Side-chain changes in a minibinder against a Caenorhabditis nigoni protein

The target is a T20D4.11-like domain-containing protein from Caenorhabditis nigoni, and the sequence used may be one domain of it. The site addressed by the 74-residue minibinder is formed by helices and neighboring loops.

Target sequence: MLDSKLLKFSMAIEFPECRDKMESNKTACFENWDPFPDALDEEKDEKKKEELKKDGCKNYFGKDKCLKKFITETCSEKEWQRFHDHFISYGNFFLSCDFKDV

Starting binder sequence: NKIHLSLPKSLFYAITDIERIFAMSLLENGSSEEGKEIARQKALKAVEYYTNNYPKLEKYTDKLREMVEILVNQ

In silico complex, binder last:
């Protein structure tokens, strides 16, 4: 039953409880979490669009990394680290972010 | 009828839910090739749900399907 292919399985099972708590605790940081707003998709100047994308990637976890405090306090430091590590990978995979400082 | 969330929130809900659906299917049906196929199909059904109901995710359909294949091949 438990093998290396189930590492994401264990994380997926445990994280839904944290997800429910995050949704119930409606703080401004999580509610306003929008580093890639509609203005980015609507921008036609490629230089400005690239600048908006860089800003979104830089603030991927909210202004001043406010999501770190939010998830740590709502769930735990362990769940913050799990969220951070997974969403770094998904930010790269889905959004092509190059995370040097997050 | 459509769920209008920011892109990161849409990804957050889609990714965590798809991973949970895949994992729960493996727990219920085992991790044999037959169990993995069942889990793949349930996860792909979840991809369809999210891409149909979350406008920000429509352009990520292929990447979400690729994520399911990554889960299957771990």
């Amino acid at each position: 039953m438990l093998d290396s292919k189930l590492l994401k399985f264990s994380m997926a099972i445990e994280f839904p409880e944290c997800r429910d708590k995050m949704e119930s605790n409606k703080t401004a940081c999580f509610e306003n979490w929008d580093p890639f707003p509609d203005a980015l998709d609507e921008e036609k100047d490629e230089k400005k669009k690239e600048e908006l994308k860089k800003d979104g990637c830089k603030n991927y976890f909210g202004k001043d990394k406010c999501l770190k405090k939010f998830i740590t306090e709502t769930c735990s430091e362990k769940e913050w680290q799990r969220f951070h590590d997974h969403f770094i990978s998904y930010g790269n995979f889905f959004l092509s972010c190059d995370f040097k400082d997050v | 009828n459509k769920i209008h969330l920011s892109l990161p929130k849409s990804l957050f809900y889609a990714i965590t839910d798809i991973e949970r659906i895949f994992a729960m299917s493996l727990l219920e049906n085992g991790s044999s090739e037959e169990g993995k196929e069942i889990a793949r199909q349930k996860a792909l059904k979840a991809v369809e749900y999210y891409t149909n109901n979350y406008p920000k995710l429509e352009k990520y359909t292929d990447k979400l399907r690729e994520m399911v294949e990554i889960l299957v091949n771990q």

All structures and outcomes are computed rather than measured, with each effect obtained by comparing predicted interfaces. Every round starts from the baseline, the best design so far, and is compared with it. Changed residues always belong to the binder, and the residues they contact belong to the target.

Round 1 changes glutamate 33 to lysine in helix 2, where the glutamate has no lasting contact with the target. One would expect this variant to bind about as tightly as the baseline, which is kept. The lysine also finds no partner, so the charge reversal probably lies too far away to matter.

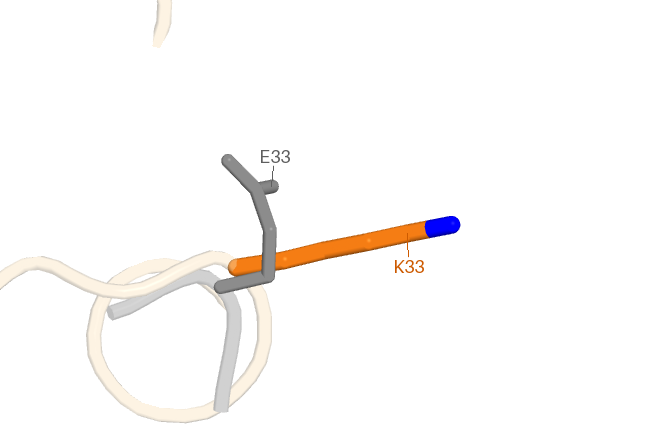
Glutamate 33 to lysine, with the old side chain gray and the new one orange; target residues, blue in these close-ups, are too distant to appear. These views use one predicted model apiece and draw its polar contacts as dashes; the text follows the consensus of the predictions, so the two can differ.

Round 2 changes isoleucine 70 to threonine in helix 3, where the isoleucine rests against Phe93. This would seem to leave predicted affinity about where it was, and the baseline stands. Threonine meets Leu2 and Ser4 instead, perhaps trading one modest contact for another.

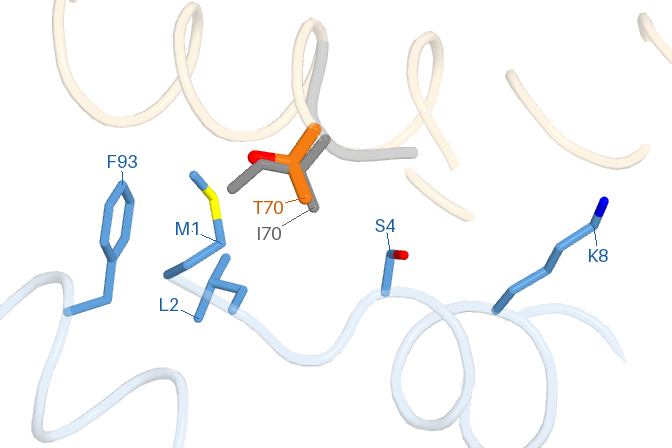
Isoleucine 70 to threonine, with target Leu2, Ser4 and Phe93.

Round 3 changes isoleucine 15 to valine and methionine 24 to phenylalanine, both in helix 1. The isoleucine lies against Tyr90 and Phe94, while the methionine only grazes Ile13. The pair seems to leave modelled affinity intact and is not adopted. Valine keeps both aromatic partners, and phenylalanine meets Met11. Gains elsewhere may be offset by losses, including the hydrogen bond from binder Thr16 to target Arg19.

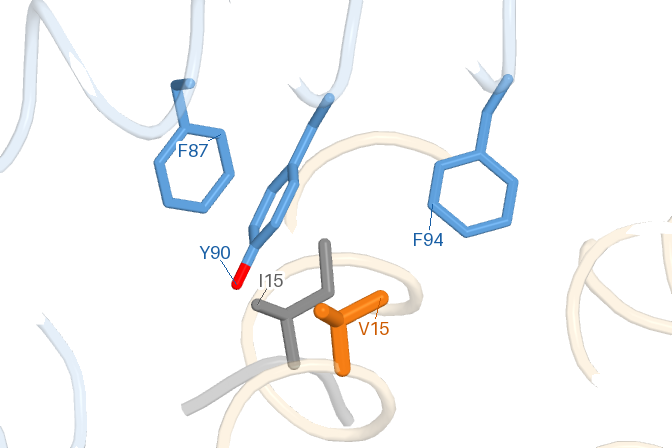
Isoleucine 15 to valine, with target Phe87, Tyr90 and Phe94.

Round 4 changes arginine 20 to valine and leucine 26 to tyrosine in helix 1. The arginine touches Pro16, and the leucine has no regular partner. Predicted binding is essentially unchanged, so neither is kept. Neither new side chain holds a contact, which suggests that the arginine's contact with Pro16 contributes little.

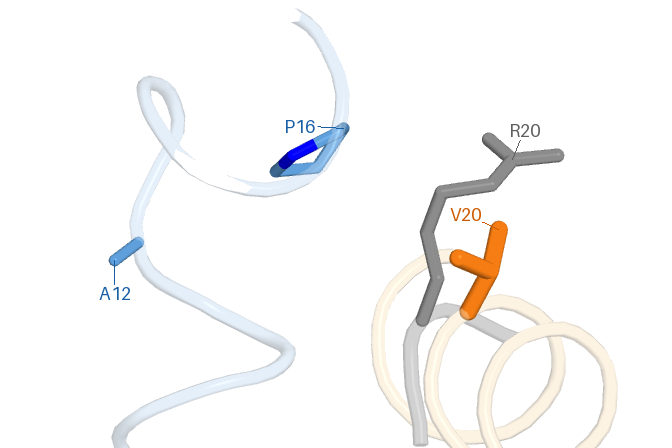
Arginine 20 to valine, with target Ala12 and Pro16.

Round 5 changes phenylalanine 12 to tryptophan. This helix 1 residue sits in a largely aromatic pocket formed by Phe15, Arg19, Met22, Phe30, Trp33, Phe83 and Phe87. Computed affinity improves, and the variant becomes the baseline. Tryptophan retains these partners except Trp33. Its larger ring may fill the pocket more fully, although the contacts alone do not explain the gain.

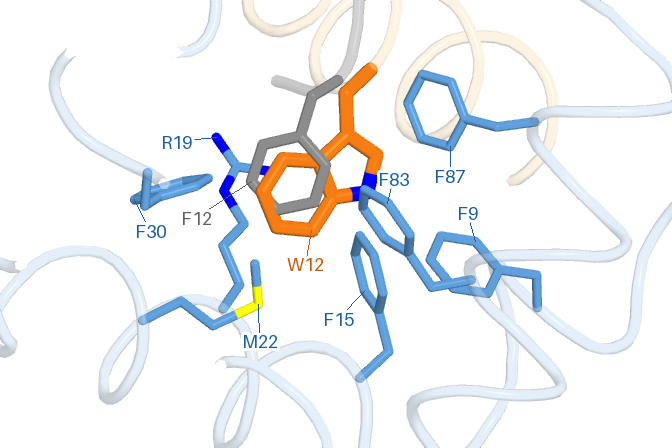
Phenylalanine 12 to tryptophan, with target Phe15, Arg19, Met22, Phe30, Phe83 and Phe87.

Round 6 changes glutamate 19 to aspartate in helix 1. The glutamate touches Leu6 and hydrogen-bonds to Ser10 and Tyr90. One would expect about the same binding as the baseline, which remains in place. The shorter aspartate loses those bonds and only brushes Met11. However, the binder shifts and gains contacts with target Phe87 and Phe93, which may compensate.

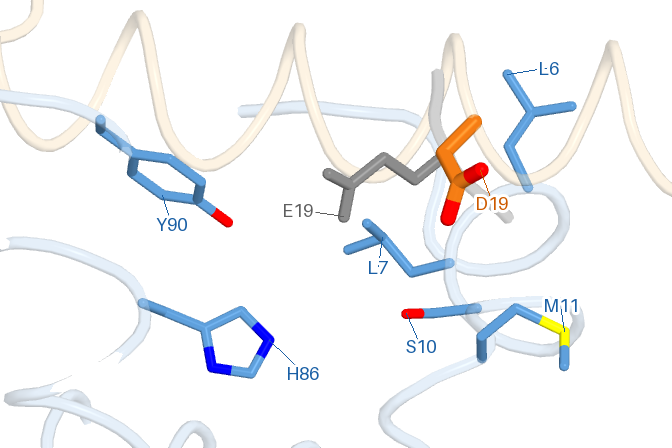
Glutamate 19 to aspartate, with target Leu6, Ser10, Met11 and Tyr90.

Round 7 changes leucine 26 to arginine, at a helix 1 position with no persistent target contact. Predicted affinity would seem to stay level, and the leucine is retained. Arginine, like tyrosine before it, does not engage the target, which probably explains the tolerance.

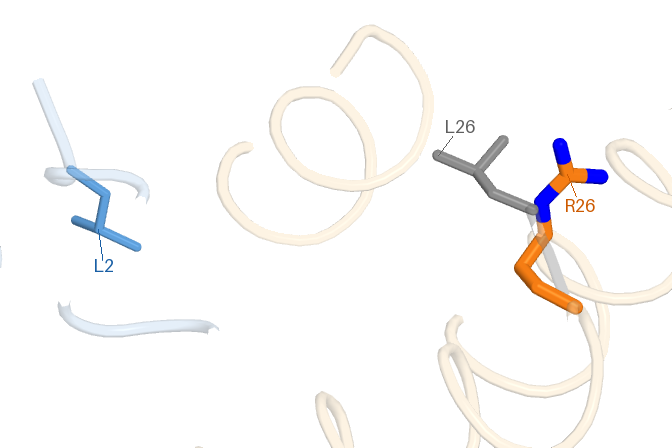
Leucine 26 to arginine, with target Leu2.

Round 8 changes proline 8 to isoleucine, early in helix 1, where the proline sits against Trp33 and Pro35. The change seems to enhance modelled affinity and is carried forward. Isoleucine keeps both contacts and also reaches Tyr60 and Phe87. A longer nonpolar side chain probably covers more of this hydrophobic patch.

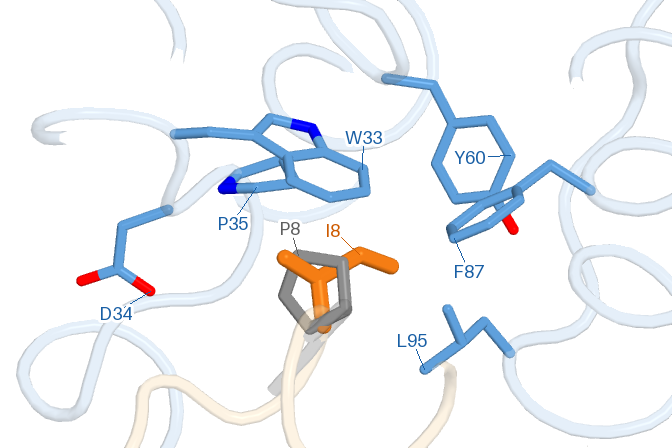
Proline 8 to isoleucine, with target Trp33, Pro35, Tyr60 and Phe87.

Round 9 changes tryptophan 12 back to phenylalanine and arginine 20 to tyrosine. In this baseline the tryptophan contacts Arg19, Met22, Phe30, Phe83 and Phe87, while the arginine touches Phe15 and hydrogen-bonds to the Ser10 backbone. Together the changes strengthen predicted binding, and both enter the baseline. Phenylalanine adds Phe15 and Trp33 to the pocket contacts, and tyrosine lays its ring against Ile13 and Pro16. Target Phe87 loses binder Ile8 but gains binder Ile15 and Thr16. Better nonpolar packing along the helix is a plausible cause, but neither change can be credited alone.

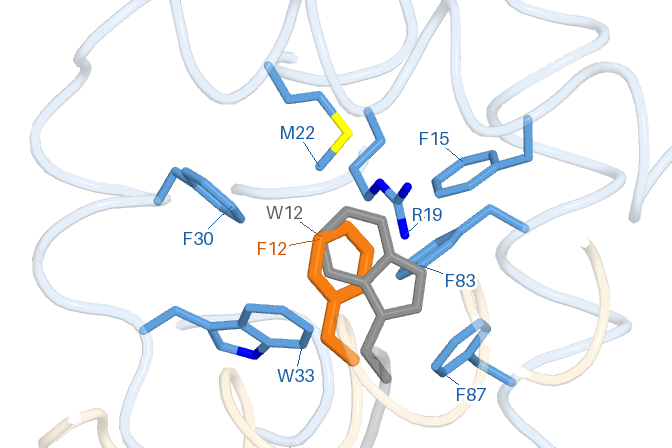
Tryptophan 12 to phenylalanine, with target Phe15, Arg19, Met22, Phe30, Trp33, Phe83 and Phe87.

Round 10 changes glutamate 66 to methionine in helix 3, where the glutamate leans on Phe93. Computed affinity is retained, and the baseline does not change. Methionine touches the same ring, suggesting that the contact needs only the hydrocarbon stretch that both side chains offer.

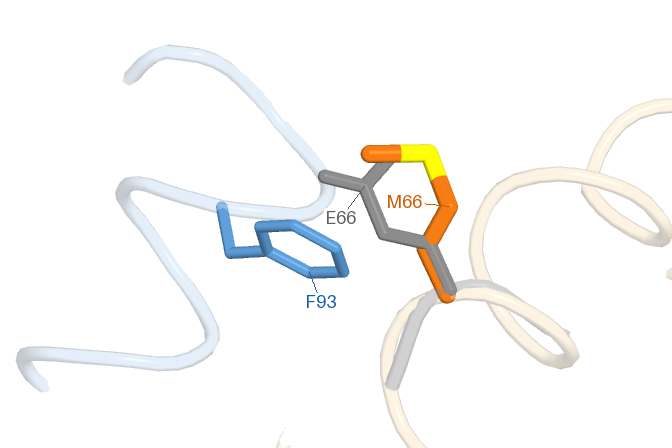
Glutamate 66 to methionine, with target Phe93.

Round 11 changes phenylalanine 12 to tyrosine, within the pocket lined by Met22, Phe30 and their aromatic neighbors. One would expect this variant to bind more weakly than the baseline, and it is discarded. Tyrosine loses Met22 and Phe30, while binder Met24 and Leu26 lose target Ile13 and Phe9, respectively. Since the larger tryptophan was accommodated earlier, the likely problem is a polar hydroxyl at the ring tip rather than bulk alone.

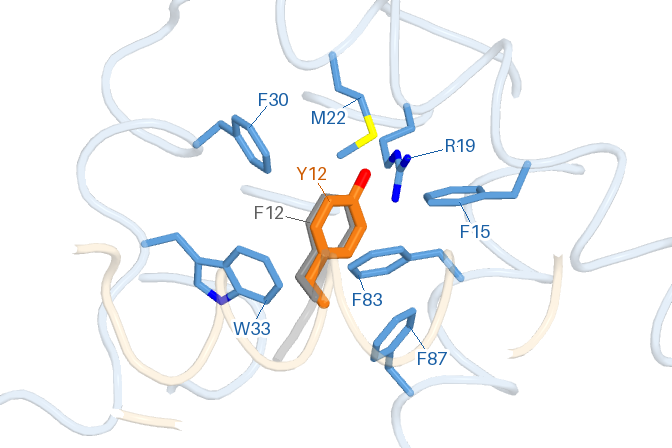
Phenylalanine 12 to tyrosine, with target Phe15, Arg19, Met22, Phe30, Trp33, Phe83 and Phe87.

Round 12 changes leucine 7 to valine in helix 1, where the leucine only skims Phe36 and Leu95. This would seem to leave predicted affinity as it was, so the leucine stays. Valine settles against Phe36, and either aliphatic residue apparently serves at this edge of the interface.

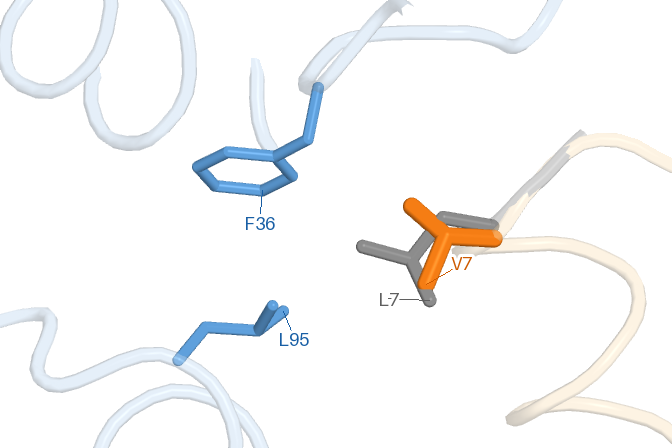
Leucine 7 to valine, with target Phe36 and Leu95.

Round 13 changes isoleucine 8 to glycine, removing a side chain that contacts Trp33, Pro35 and Tyr60. The change seems to diminish modelled affinity sharply and is rejected. Glycine forms a backbone hydrogen bond with Trp33, and binder Ser6 finds new partners, but binder Lys9, Leu11 and Phe12 all lose contacts. The hydrophobic patch is probably left uncovered, and glycine's flexibility may also loosen the start of the helix.

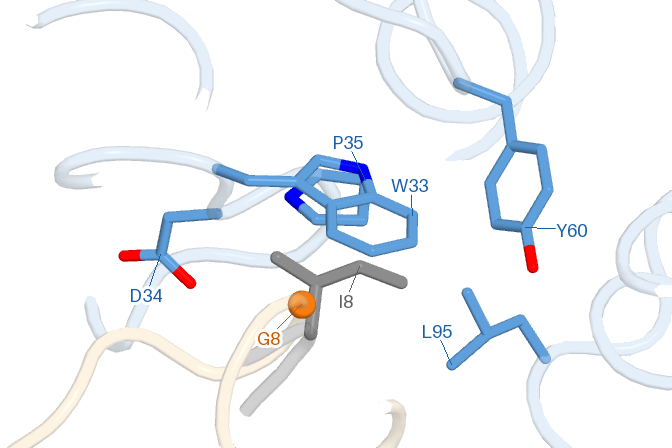
Isoleucine 8 to glycine, with target Trp33, Pro35 and Tyr60.

Round 14 changes glutamine 74 to tryptophan at the binder's C-terminus. The glutamine touches Ser4 and hydrogen-bonds to the Leu7 backbone. Predicted binding weakens, and the glutamine is kept. Tryptophan lies against Lys5 and Lys8 and bonds to Lys5 through its own backbone. These contacts apparently do not make up for the lost side-chain bond.

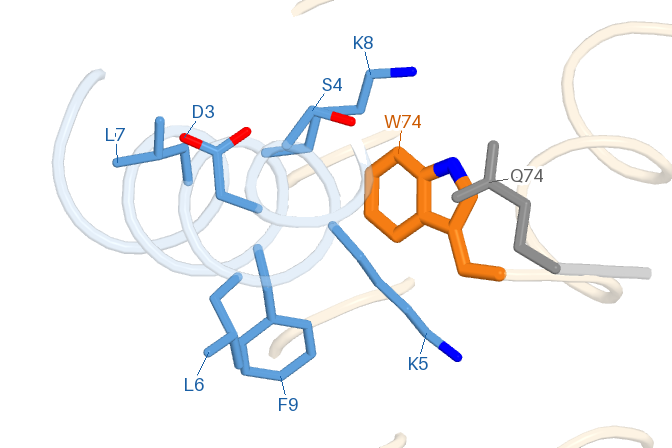
Glutamine 74 to tryptophan, with target Ser4, Lys5, Leu7 and Lys8.

Round 15 changes tyrosine 13 to glutamine in helix 1. The tyrosine lies against Arg19 and Glu23 and hydrogen-bonds to the latter. Computed affinity falls relative to the baseline, which is retained. Glutamine makes only glancing contact with either residue, probably because it lacks the reach and flat surface of the phenol ring.

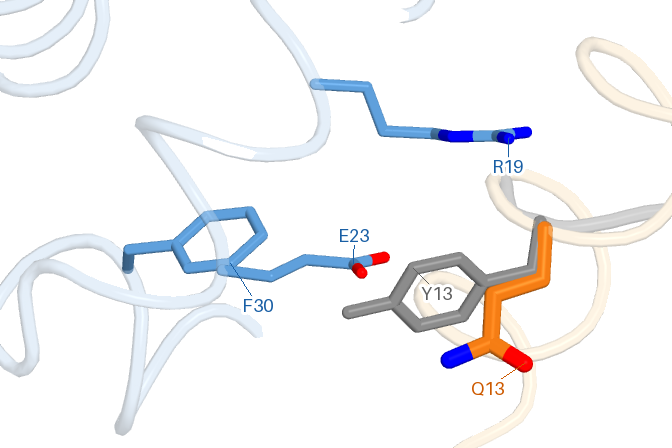
Tyrosine 13 to glutamine, with target Arg19, Glu23 and Phe30.

Round 16 changes leucine 11 to arginine in helix 1 and leucine 71 to phenylalanine in helix 3. The first leucine contacts Phe94 and Leu95, and the second Leu6 and Leu7. One would expect far weaker binding than the baseline, and neither change is kept. Phenylalanine preserves its partners, whereas arginine instead forms a salt bridge with Asp41 and a hydrogen bond to the Phe36 backbone. The binder shifts, and its Ile8 loses target Pro35 and Tyr60. Placing a charge on a nonpolar patch is the likelier cause, although the changes are not tested separately.

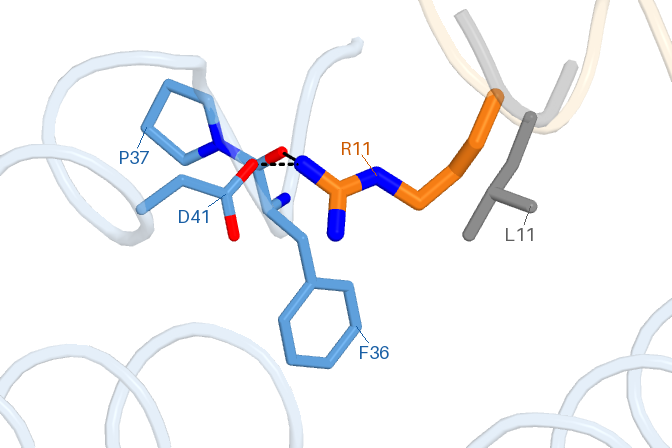
Leucine 11 to arginine, with the old binder laid onto the new pose beside target Phe36, Pro37 and Asp41.

Round 17 changes isoleucine 8 to methionine, at the patch formed by Trp33, Pro35 and Tyr60. Predicted affinity would seem to remain about the same, and the isoleucine stays. Methionine keeps these partners and adds Phe36, suggesting that sufficient nonpolar bulk matters more here than exact shape.

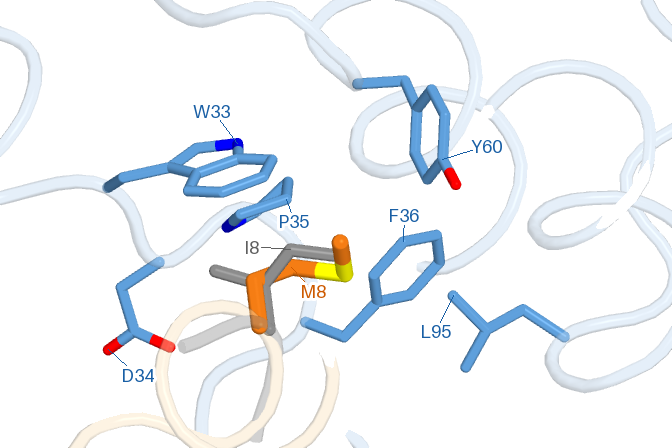
Isoleucine 8 to methionine, with target Trp33, Pro35, Phe36 and Tyr60.

The best design overall comes from round 9 and differs from the start by proline 8 to isoleucine and arginine 20 to tyrosine. It is predicted to bind far better than the starting design, with a confidently modelled interface.

Final binder sequence: NKIHLSLIKSLFYAITDIEYIFAMSLLENGSSEEGKEIARQKALKAVEYYTNNYPKLEKYTDKLREMVEILVNQ

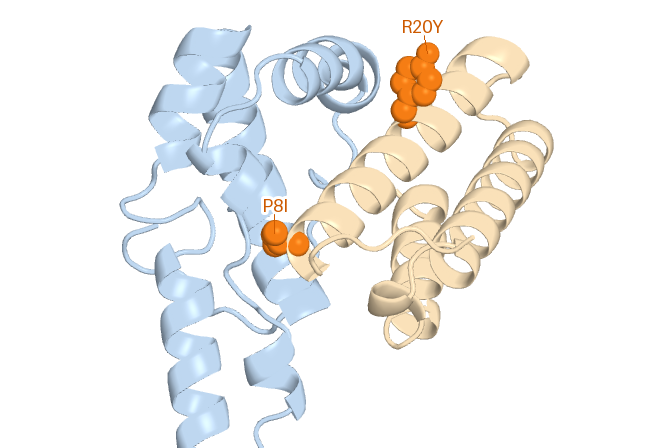
The final complex, with the target pale blue, the binder pale orange and side chains that differ from the start as orange spheres.

Against this target, the predictions favor a largely nonpolar face on binder helix 1. Position 8 needs a substantial hydrophobic side chain, isoleucine or methionine, over target Trp33, Pro35 and Tyr60. Position 12 suits phenylalanine or tryptophan in the aromatic pocket, with phenylalanine paired in the best design with a tyrosine at 20 against target Ile13 and Pro16. Tyrosine is also preferred at 13, where it both packs and hydrogen-bonds to target Glu23. Aliphatic residues at 11 and 15 cover target Phe94, Leu95 and Tyr90.

Helix 3 adds contacts around target Phe93 and Phe94 and tolerates the changes tried at 66 and 70, while glutamine is favored at the terminal position 74. The modelled salt bridges from binder Lys56 and Lys59 to target Asp38 and Asp41 remain untested. The predictions argue against glycine at 8, tyrosine at 12, glutamine at 13, tryptophan at 74 and, probably, arginine at 11. New polar bonds do not appear to repay lost hydrophobic packing at the center of this site.